# Designing a minibinder against a DUF3168 domain-containing protein

The target was a DUF3168 domain-containing protein, and the sequence used may represent a single domain of it: MISTISELLESHLYTIANQLNLQIVYKNIAATPNDEIYLKSNILPAITTCFDLDGESRIYKGVYQVSVVAPINTGKSRSQQIVESIIKHFQLNLELKKGTFSLYINSVPSAYPAITDKTTYTIPISMNYRADTI

The starting design was a helical minibinder of 69 residues: SEKIKRMIERLRNVKNYEEFAIAQEDYMNLIPEIGASGDATAKEIKELFDTYPEAHAIAMAEYEREHHQ

Computed backbone of the complex, before any changes:
């Protein structure tokens, strides 16, 4: 189930990243692009209790974080355009399916104030998801 | 902003994955509220977005060890 959630979310991110010519750095990858804007993908599943109500289906919730990382000298116009594109691409109530497995974006994706470091700034985007199986 | 400070403190002080699971539900409700209102400073956002994934990783590792996953 967690692997299917990762497949759906990260394949969907790949689609928009490819259109924008951006690389994606996934959790636990050490190498990052030099002097380029890139995306970070981080899936943070809710720790689910074992009680489901019908015993035959499971509801999986979690947080999906996508960060736009830009070199500090990068103009904010392009990074803001990228942020807006990602927000639209993951808009509330988006449905991603694989067979009978459905994942929904169930909060409005929001961008947050940029986090500045010596060499980069990062614009975090966060959204909640809910996934169902039978 | 006071909700954000309390959430950061709570996430830093969780003792086990069961406490984290409760805090996580509250975090998931809080984040869309912050996004809609725009009431967070960059400093608060940095602390929150640093703290939550760290707490999550610790709690998930503990959960997986206890449940052999």
């Amino acid at each position: 189930m967690i692997s299917t959630i990762s497949e759906l979310l990260e394949s969907h991110l790949y689609t928009i990243a490819n259109q924008l010519n951006l690389q994606i750095v996934y959790k636990n990858i050490a190498a990052t692009p030099n002097d380029e804007i890139y995306l970070k993908s981080n899936i943070l599943p809710a720790i689910t209790t074992c009680f489901d109500l019908d015993g035959e289906s499971r509801i999986y919730k979690g947080v999906y974080q996508v960060s736009v990382v830009a070199p500090i000298n990068t103009g904010k116009s392009r990074s803001q355009q990228i942020v807006e594109s990602i927000i639209k691409h993951f808009q509330l109530n988006l449905e991603l399916k694989k067979g009978t497995f459905s994942l929904y974006i169930n909060s409005v994706p929001s961008a947050y104030p940029a986090i500045t470091d010596k060499t980069t700034y990062t614009i975090p985007i966060s959204m909640n998801y809910r996934a169902d199986t039978i | 902003s006071e909700k954000i400070k309390r959430m950061i403190e709570r996430l830093r002080n969780v003792k086990n994955y069961e406490e984290f699971a409760i805090a996580q539900e509250d975090y998931m409700n809080l984040i869309p509220e912050i996004g809609a209102s725009g009431d967070a400073t960059a400093k608060e956002i940095k602390e929150l977005f640093d703290t939550y994934p760290e707490a999550h990783a610790i709690a998930m590792a503990e959960y997986e060890r206890e449940h052999h996953q």

The site on the target spanned strand residues, including Leu44, Lys61, Val63, Gln65 and Pro124, together with helical Ile47 and a loop carrying Tyr112, Pro113 and Ile115. The binder met this mixed hydrophobic and polar surface with its second and third helices.

Each variant was made from the current lead, the best design up to that point, and compared with it. Every structure, and every gain, loss or lack of change, was estimated by computation rather than measured.

## 1. Ile45→Trp

Ile45, in the binder's third helix, rested against target Tyr112 and Pro113. With tryptophan there, predicted affinity decreased sharply. No reliable binding arrangement emerged, so new contacts could not be assigned. The indole ring may have been too large to sit comfortably beside the target loop.

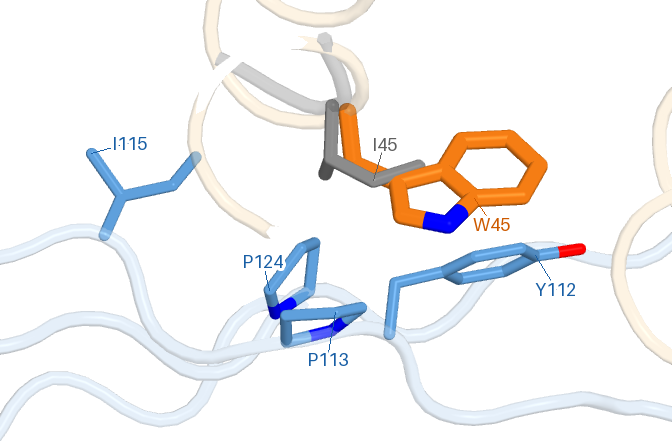
Ile45→Trp overlaid on the earlier design's pose, with the old side chain gray, the new one orange, and target Tyr112, Pro113, Ile115 and Pro124 blue. The close-ups each come from a single predicted structure, whose polar contacts are dashed; the text follows the consensus of the predictions, so the two can differ.

## 2. Asn29→Ala

Asn29, in the binder's second helix, had no lasting contact with the target. The variant scored about level with the starting design, which remained the lead. Alanine made no steady contact either, suggesting that this side chain mattered little, although binder Phe49 lost its contact with target Gln65.

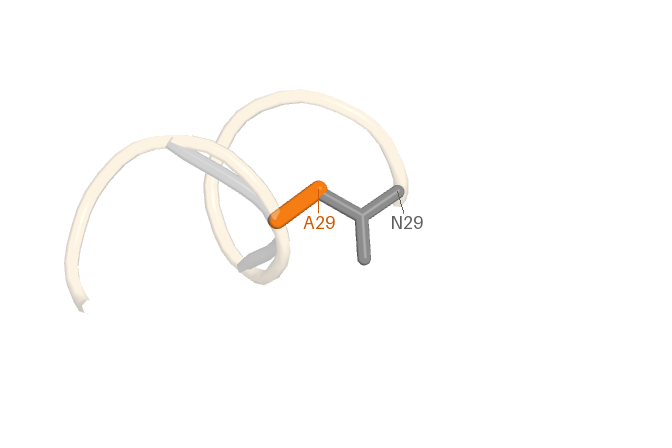
Asn29→Ala, with no target residue near enough to draw.

## 3. Tyr17→Trp + Ile45→Tyr

Binder Tyr17, in the second helix, grazed target Ile47, while binder Ile45 lay against target Tyr112 and Pro113. This variant was expected to be a much weaker binder. It could not be placed reliably on the target. Another aromatic ring at position 45 was a plausible cause, but the two mutations were not separated.

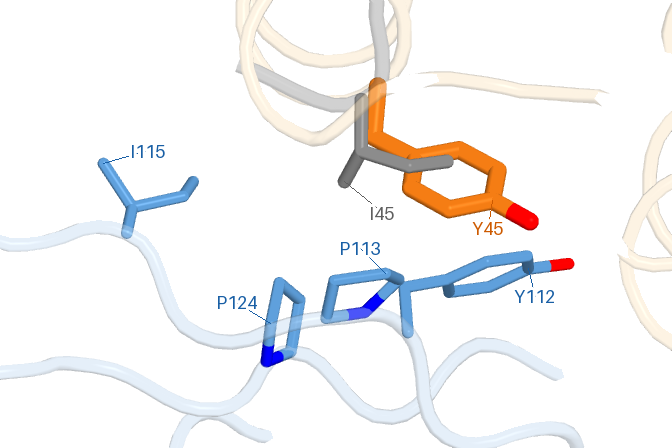
Ile45→Tyr beside target Tyr112, Pro113, Ile115 and Pro124.

## 4. Ala55→Lys

Ala55 sat in the binder's third helix without consistently touching the target. Lysine was expected to hurt badly, and the modelled complex became uncertain. The contacts offered no explanation, though a long, charged side chain might have disturbed the binder's own packing.

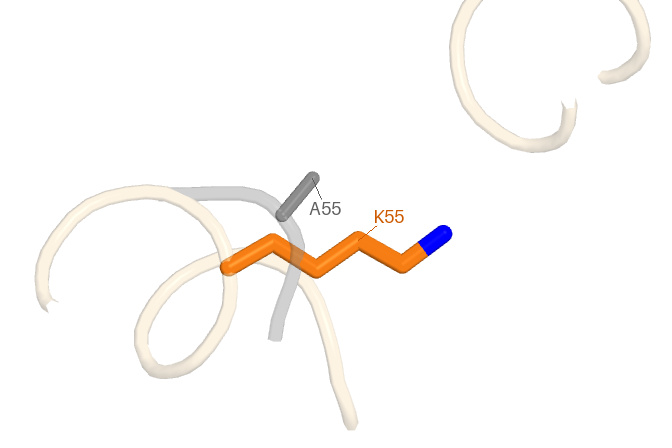
Ala55→Lys overlaid on the earlier design's pose, with no target residue in drawing range.

## 5. Asn29→Ala + Pro53→Lys

Binder Asn29 had no steady partner on the target, and Pro53, in the third helix, only brushed target Asn42, Leu44 and Gln65. Predicted affinity increased greatly, and this variant became the current lead, carrying both mutations forward.

Lys53 lay against target Leu44 and hydrogen-bonded to target Gln65. Elsewhere, binder Ala42 replaced Ile45 in contact with target Pro113, and binder Phe49 lost target Ser126. Since Asn29→Ala alone had been neutral, the lysine probably supplied the gain. Its hydrocarbon stem suits a leucine neighbor, and its amino group can donate a hydrogen bond to glutamine. Removing a proline may also have steadied the helix.

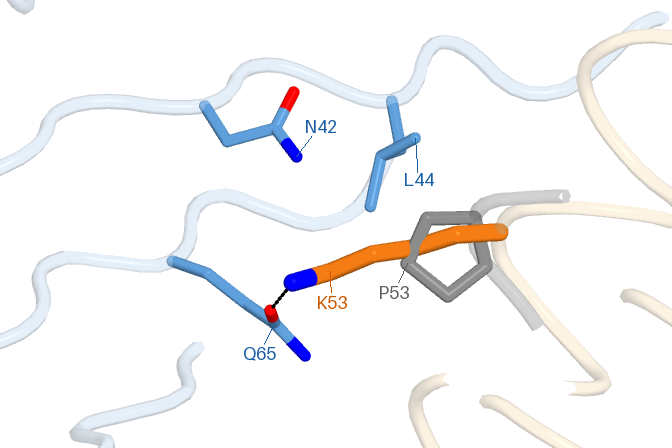
Pro53→Lys with target Asn42, Leu44 and Gln65.

## 6. Gly35→Lys + Phe49→Ile

Gly35, in the binder's second helix, made glancing contact with target Ser110 and Tyr112. Phe49, in its third, nestled against target Gln65, Tyr112 and Pro124. The pair scored far below the current lead and gave no dependable complex. Lysine may have crowded the loop, or isoleucine may have failed to replace the ring's broad surface.

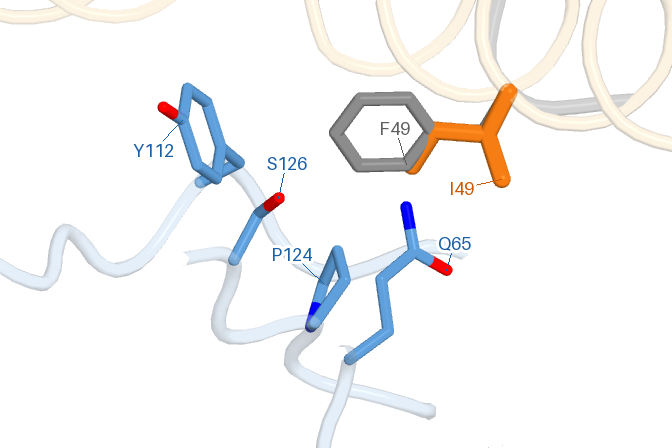
Phe49→Ile overlaid on the earlier design's pose, with target Gln65, Tyr112, Pro124 and Ser126.

## 7. Val14→Ala

Val14 lay in a binder loop and made no persistent target contact. Alanine was expected to enhance affinity, and it joined Ala29 and Lys53 in the current lead.

Ala14 had no steady target partner either, and binder Ala42, His56 and Met60 lost packing against target Pro113, Pro45 and Ile47, respectively. The contacts therefore did not explain the gain. A smaller side chain may have let the loop or its neighboring helices settle better.

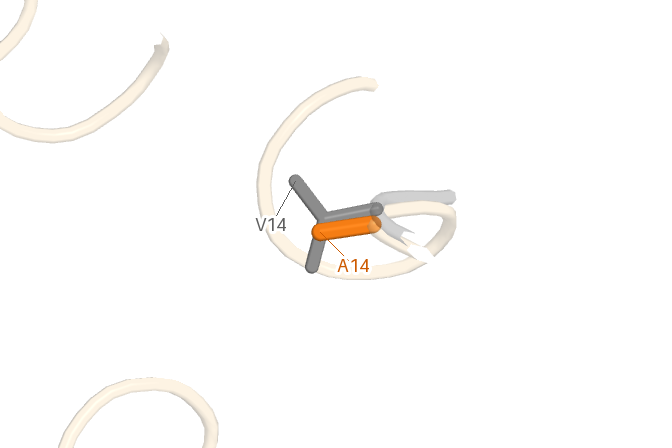
Val14→Ala, with no target residue close enough to show.

## 8. Gln24→Met + Phe49→Ser

Gln24, in the binder's second helix, hydrogen-bonded to the target backbone at Pro45 and Ile47 and touched target Ala46. Binder Phe49 covered target Gln65, Tyr112 and Pro124. Together the mutations were expected to reduce affinity severely, and the binder's placement became unreliable. Methionine cannot reproduce an amide's hydrogen bonds, and serine offers little packing surface, so either could have been responsible.

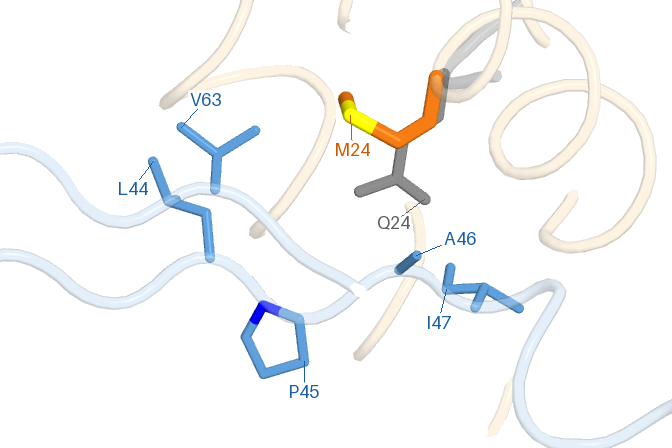
Gln24→Met overlaid on the earlier design's pose, with target Leu44, Pro45, Ala46, Ile47 and Val63.

## 9. His56→Ile

His56, in the binder's third helix, leaned on target Leu44 and hydrogen-bonded to the backbone of target Pro45. Predicted affinity decreased steeply. Isoleucine still reached Leu44 but could not make the hydrogen bond. Binder Lys53 also lost its bond to target Gln65, and binder Ala21 its contact with target Ile47. Hydrophobic contact alone apparently could not replace a side chain that both packed and bonded.

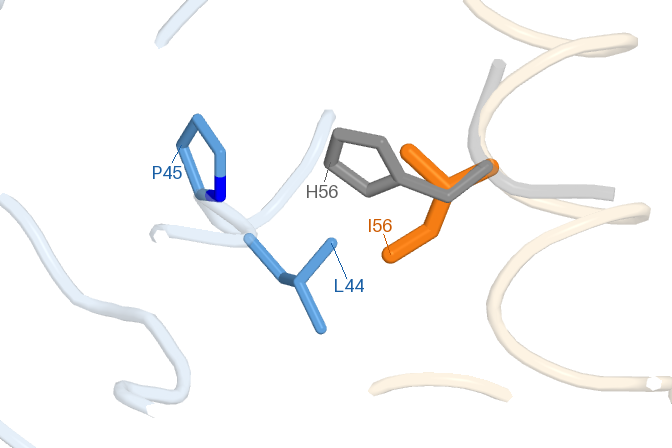
His56→Ile with target Leu44 and Pro45.

## 10. Met60→Ile + Tyr63→Glu

Late in the binder's third helix, Met60 skimmed target Pro45 and Ile47, while Tyr63 pressed against that same isoleucine. The result was expected to be a far weaker binder. Ile60 now packed against target Ile47, but Glu63 hardly reached it. Trading an aromatic ring for a charge beside a hydrophobic residue was a likely cost, although neither mutation was tested alone.

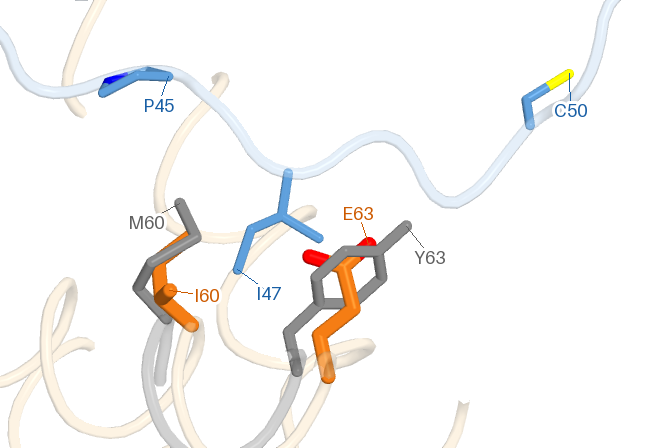
Met60→Ile + Tyr63→Glu with target Pro45, Ile47 and Cys50.

## 11. Pro32→Arg

Pro32, in the binder's second helix, sat against target Ser107. The arginine variant scored far below the current lead. Arg32 kept that contact, and binder Ala42 and Met60 gained packing, so the contacts left the loss unexplained. Proline may have set a useful local backbone shape.

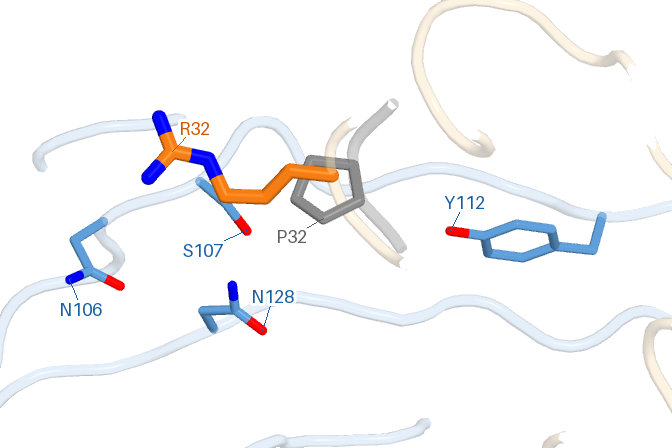
Pro32→Arg with target Asn106, Ser107, Tyr112 and Asn128.

## 12. Ile31→Asn

Ile31, in the binder's second helix, hydrogen-bonded through its backbone to target Tyr112. Asparagine was expected to hurt greatly. It retained that bond and added others to target Tyr112 and Ser126. These perhaps failed to repay the cost of removing water from an amide and giving up isoleucine's hydrophobic bulk.

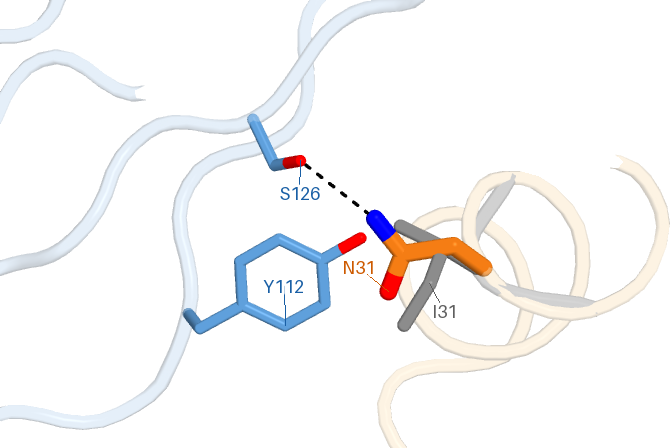
Ile31→Asn with target Tyr112 and Ser126.

## 13. Ala42→Ser

Ala42, in the binder's third helix, lightly touched target Pro113, Ala114 and Ile115. Predicted affinity was essentially unchanged, and serine was not carried forward. It hydrogen-bonded to the backbone of target Ala114, while other contacts shifted, with binder Tyr63 exchanging target Ile47 for the backbone of target Cys50. The gains and losses may have cancelled.

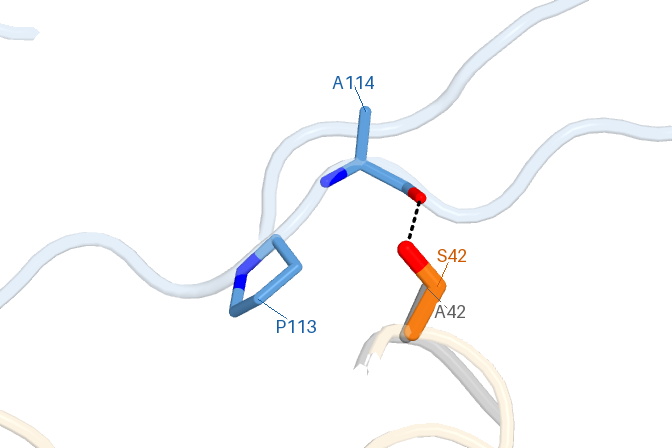
Ala42→Ser with target Pro113 and Ala114.

## 14. Phe49→Tyr

Binder Phe49 contacted target Gln65, Tyr112 and Pro124. Adding a hydroxyl to its ring was expected to reduce affinity drastically, and no trustworthy complex resulted. The hydroxyl may have lacked room or a bonding partner. A close fit around phenylalanine would also be consistent with the paired variants containing isoleucine or serine here.

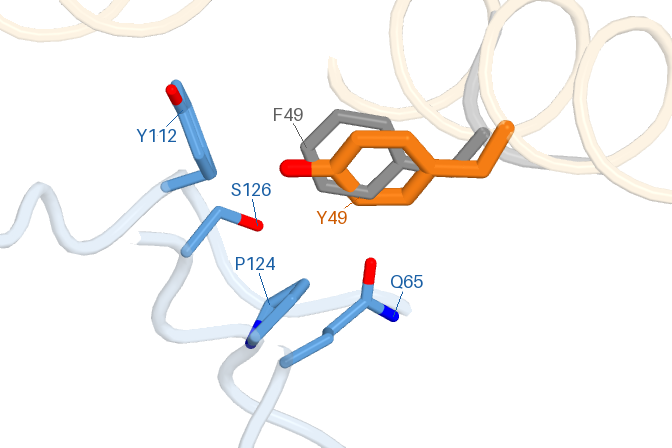
Phe49→Tyr with target Gln65, Tyr112, Pro124 and Ser126.

## 15. Ile45→Leu

In the current lead, binder Ile45 touched both Tyr112 and Pro113 of the target. With its isomer leucine, the design scored far lower. Leu45 kept both contacts, but binder Lys53 lost its bond to target Gln65 and binder Pro32 parted from target Ser107. Moving the side chain's branch point may have shifted how the helices sat, suggesting that shape mattered as well as size.

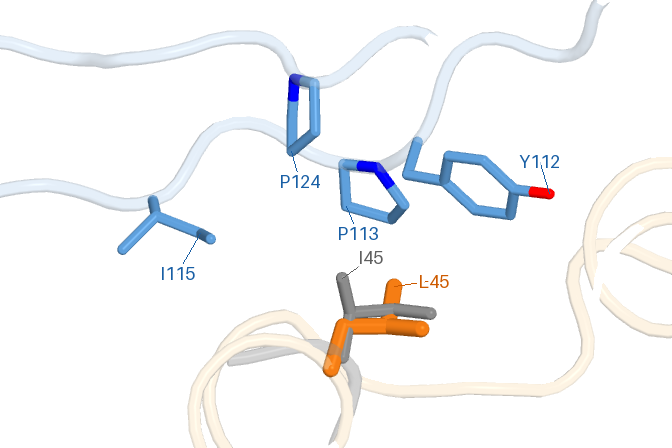
Ile45→Leu with target Tyr112, Pro113, Ile115 and Pro124.

## 16. Ile45→Trp

Binder Ile45, lying against target Tyr112 and Pro113, was changed to tryptophan, this time in the lead carrying Ala14, Ala29 and Lys53. Predicted affinity decreased by a wide margin. The complex could now be modelled, with Trp45 touching both loop residues, but the bond from binder Lys53 to target Gln65 disappeared. As with leucine, a poor local fit seemed to disturb contacts farther along the helix.

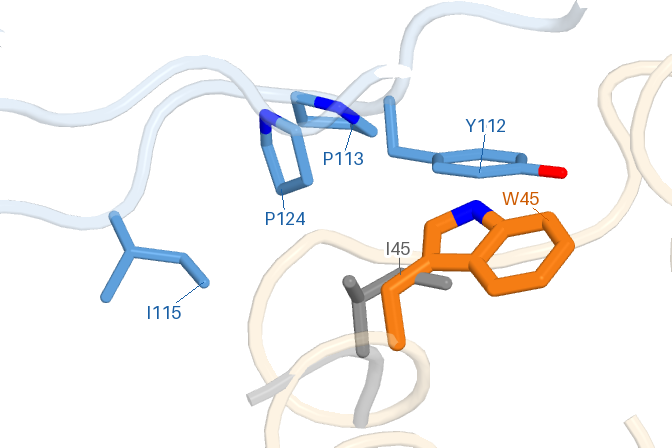
Ile45→Trp with target Tyr112, Pro113, Ile115 and Pro124.

## 17. Thr41→Met

Thr41, in the binder loop before the third helix, made only marginal contact with target Pro113. The methionine variant was expected to be a much weaker binder, and its position on the target was uncertain. So slight a contact did not explain the loss. Threonine often caps the start of a helix, and such a role may have been lost here.

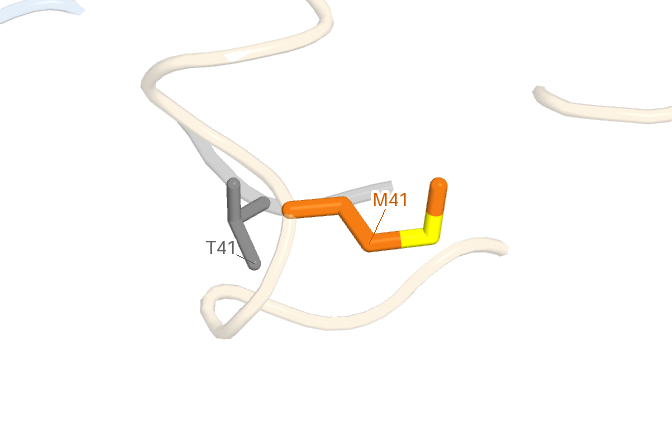
Thr41→Met, with no target residue near enough to appear.

## The final design and what the target wants

The best design was variant 7, carrying Val14→Ala + Asn29→Ala + Pro53→Lys. It was expected to be a much stronger binder than the starting design, and its interface was modelled with confidence.

Final sequence: SEKIKRMIERLRNAKNYEEFAIAQEDYMALIPEIGASGDATAKEIKELFDTYKEAHAIAMAEYEREHHQ

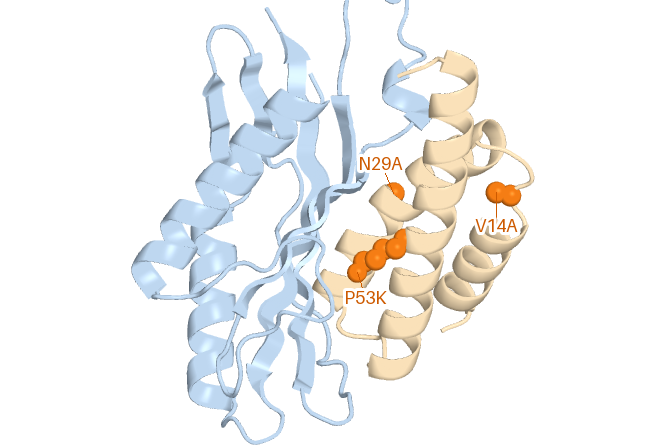
The whole final complex, with the target pale blue, the binder pale orange and the side chains that differ from the start as orange spheres.

The predictions favored closely fitting hydrophobic side chains around target Tyr112, namely isoleucine at binder positions 31 and 45 and phenylalanine at 49. Target Ile47 was covered by binder Tyr17, Phe20, Ala21 and Tyr63, and target Val63 by binder Tyr27, Met28 and Tyr52, although none of these was varied alone.

Beside target Leu44, the predictions favored side chains that both packed and hydrogen-bonded: binder Lys53 reaching target Gln65, and binder His56 reaching the backbone of target Pro45. The modelled interface also retained the bonds from binder Gln24 to the target backbone and a salt bridge from binder Glu25 to target Lys61.

Elsewhere in the binder, they favored alanine at position 14 and keeping Pro32, Thr41 and Ala55 over the longer replacements tried. The changes to avoid, by these estimates, were reshaping Ile45, adding polarity at positions 31 or 49, and removing the hydrogen bond at 56. Extra contacts alone did not ensure higher predicted affinity.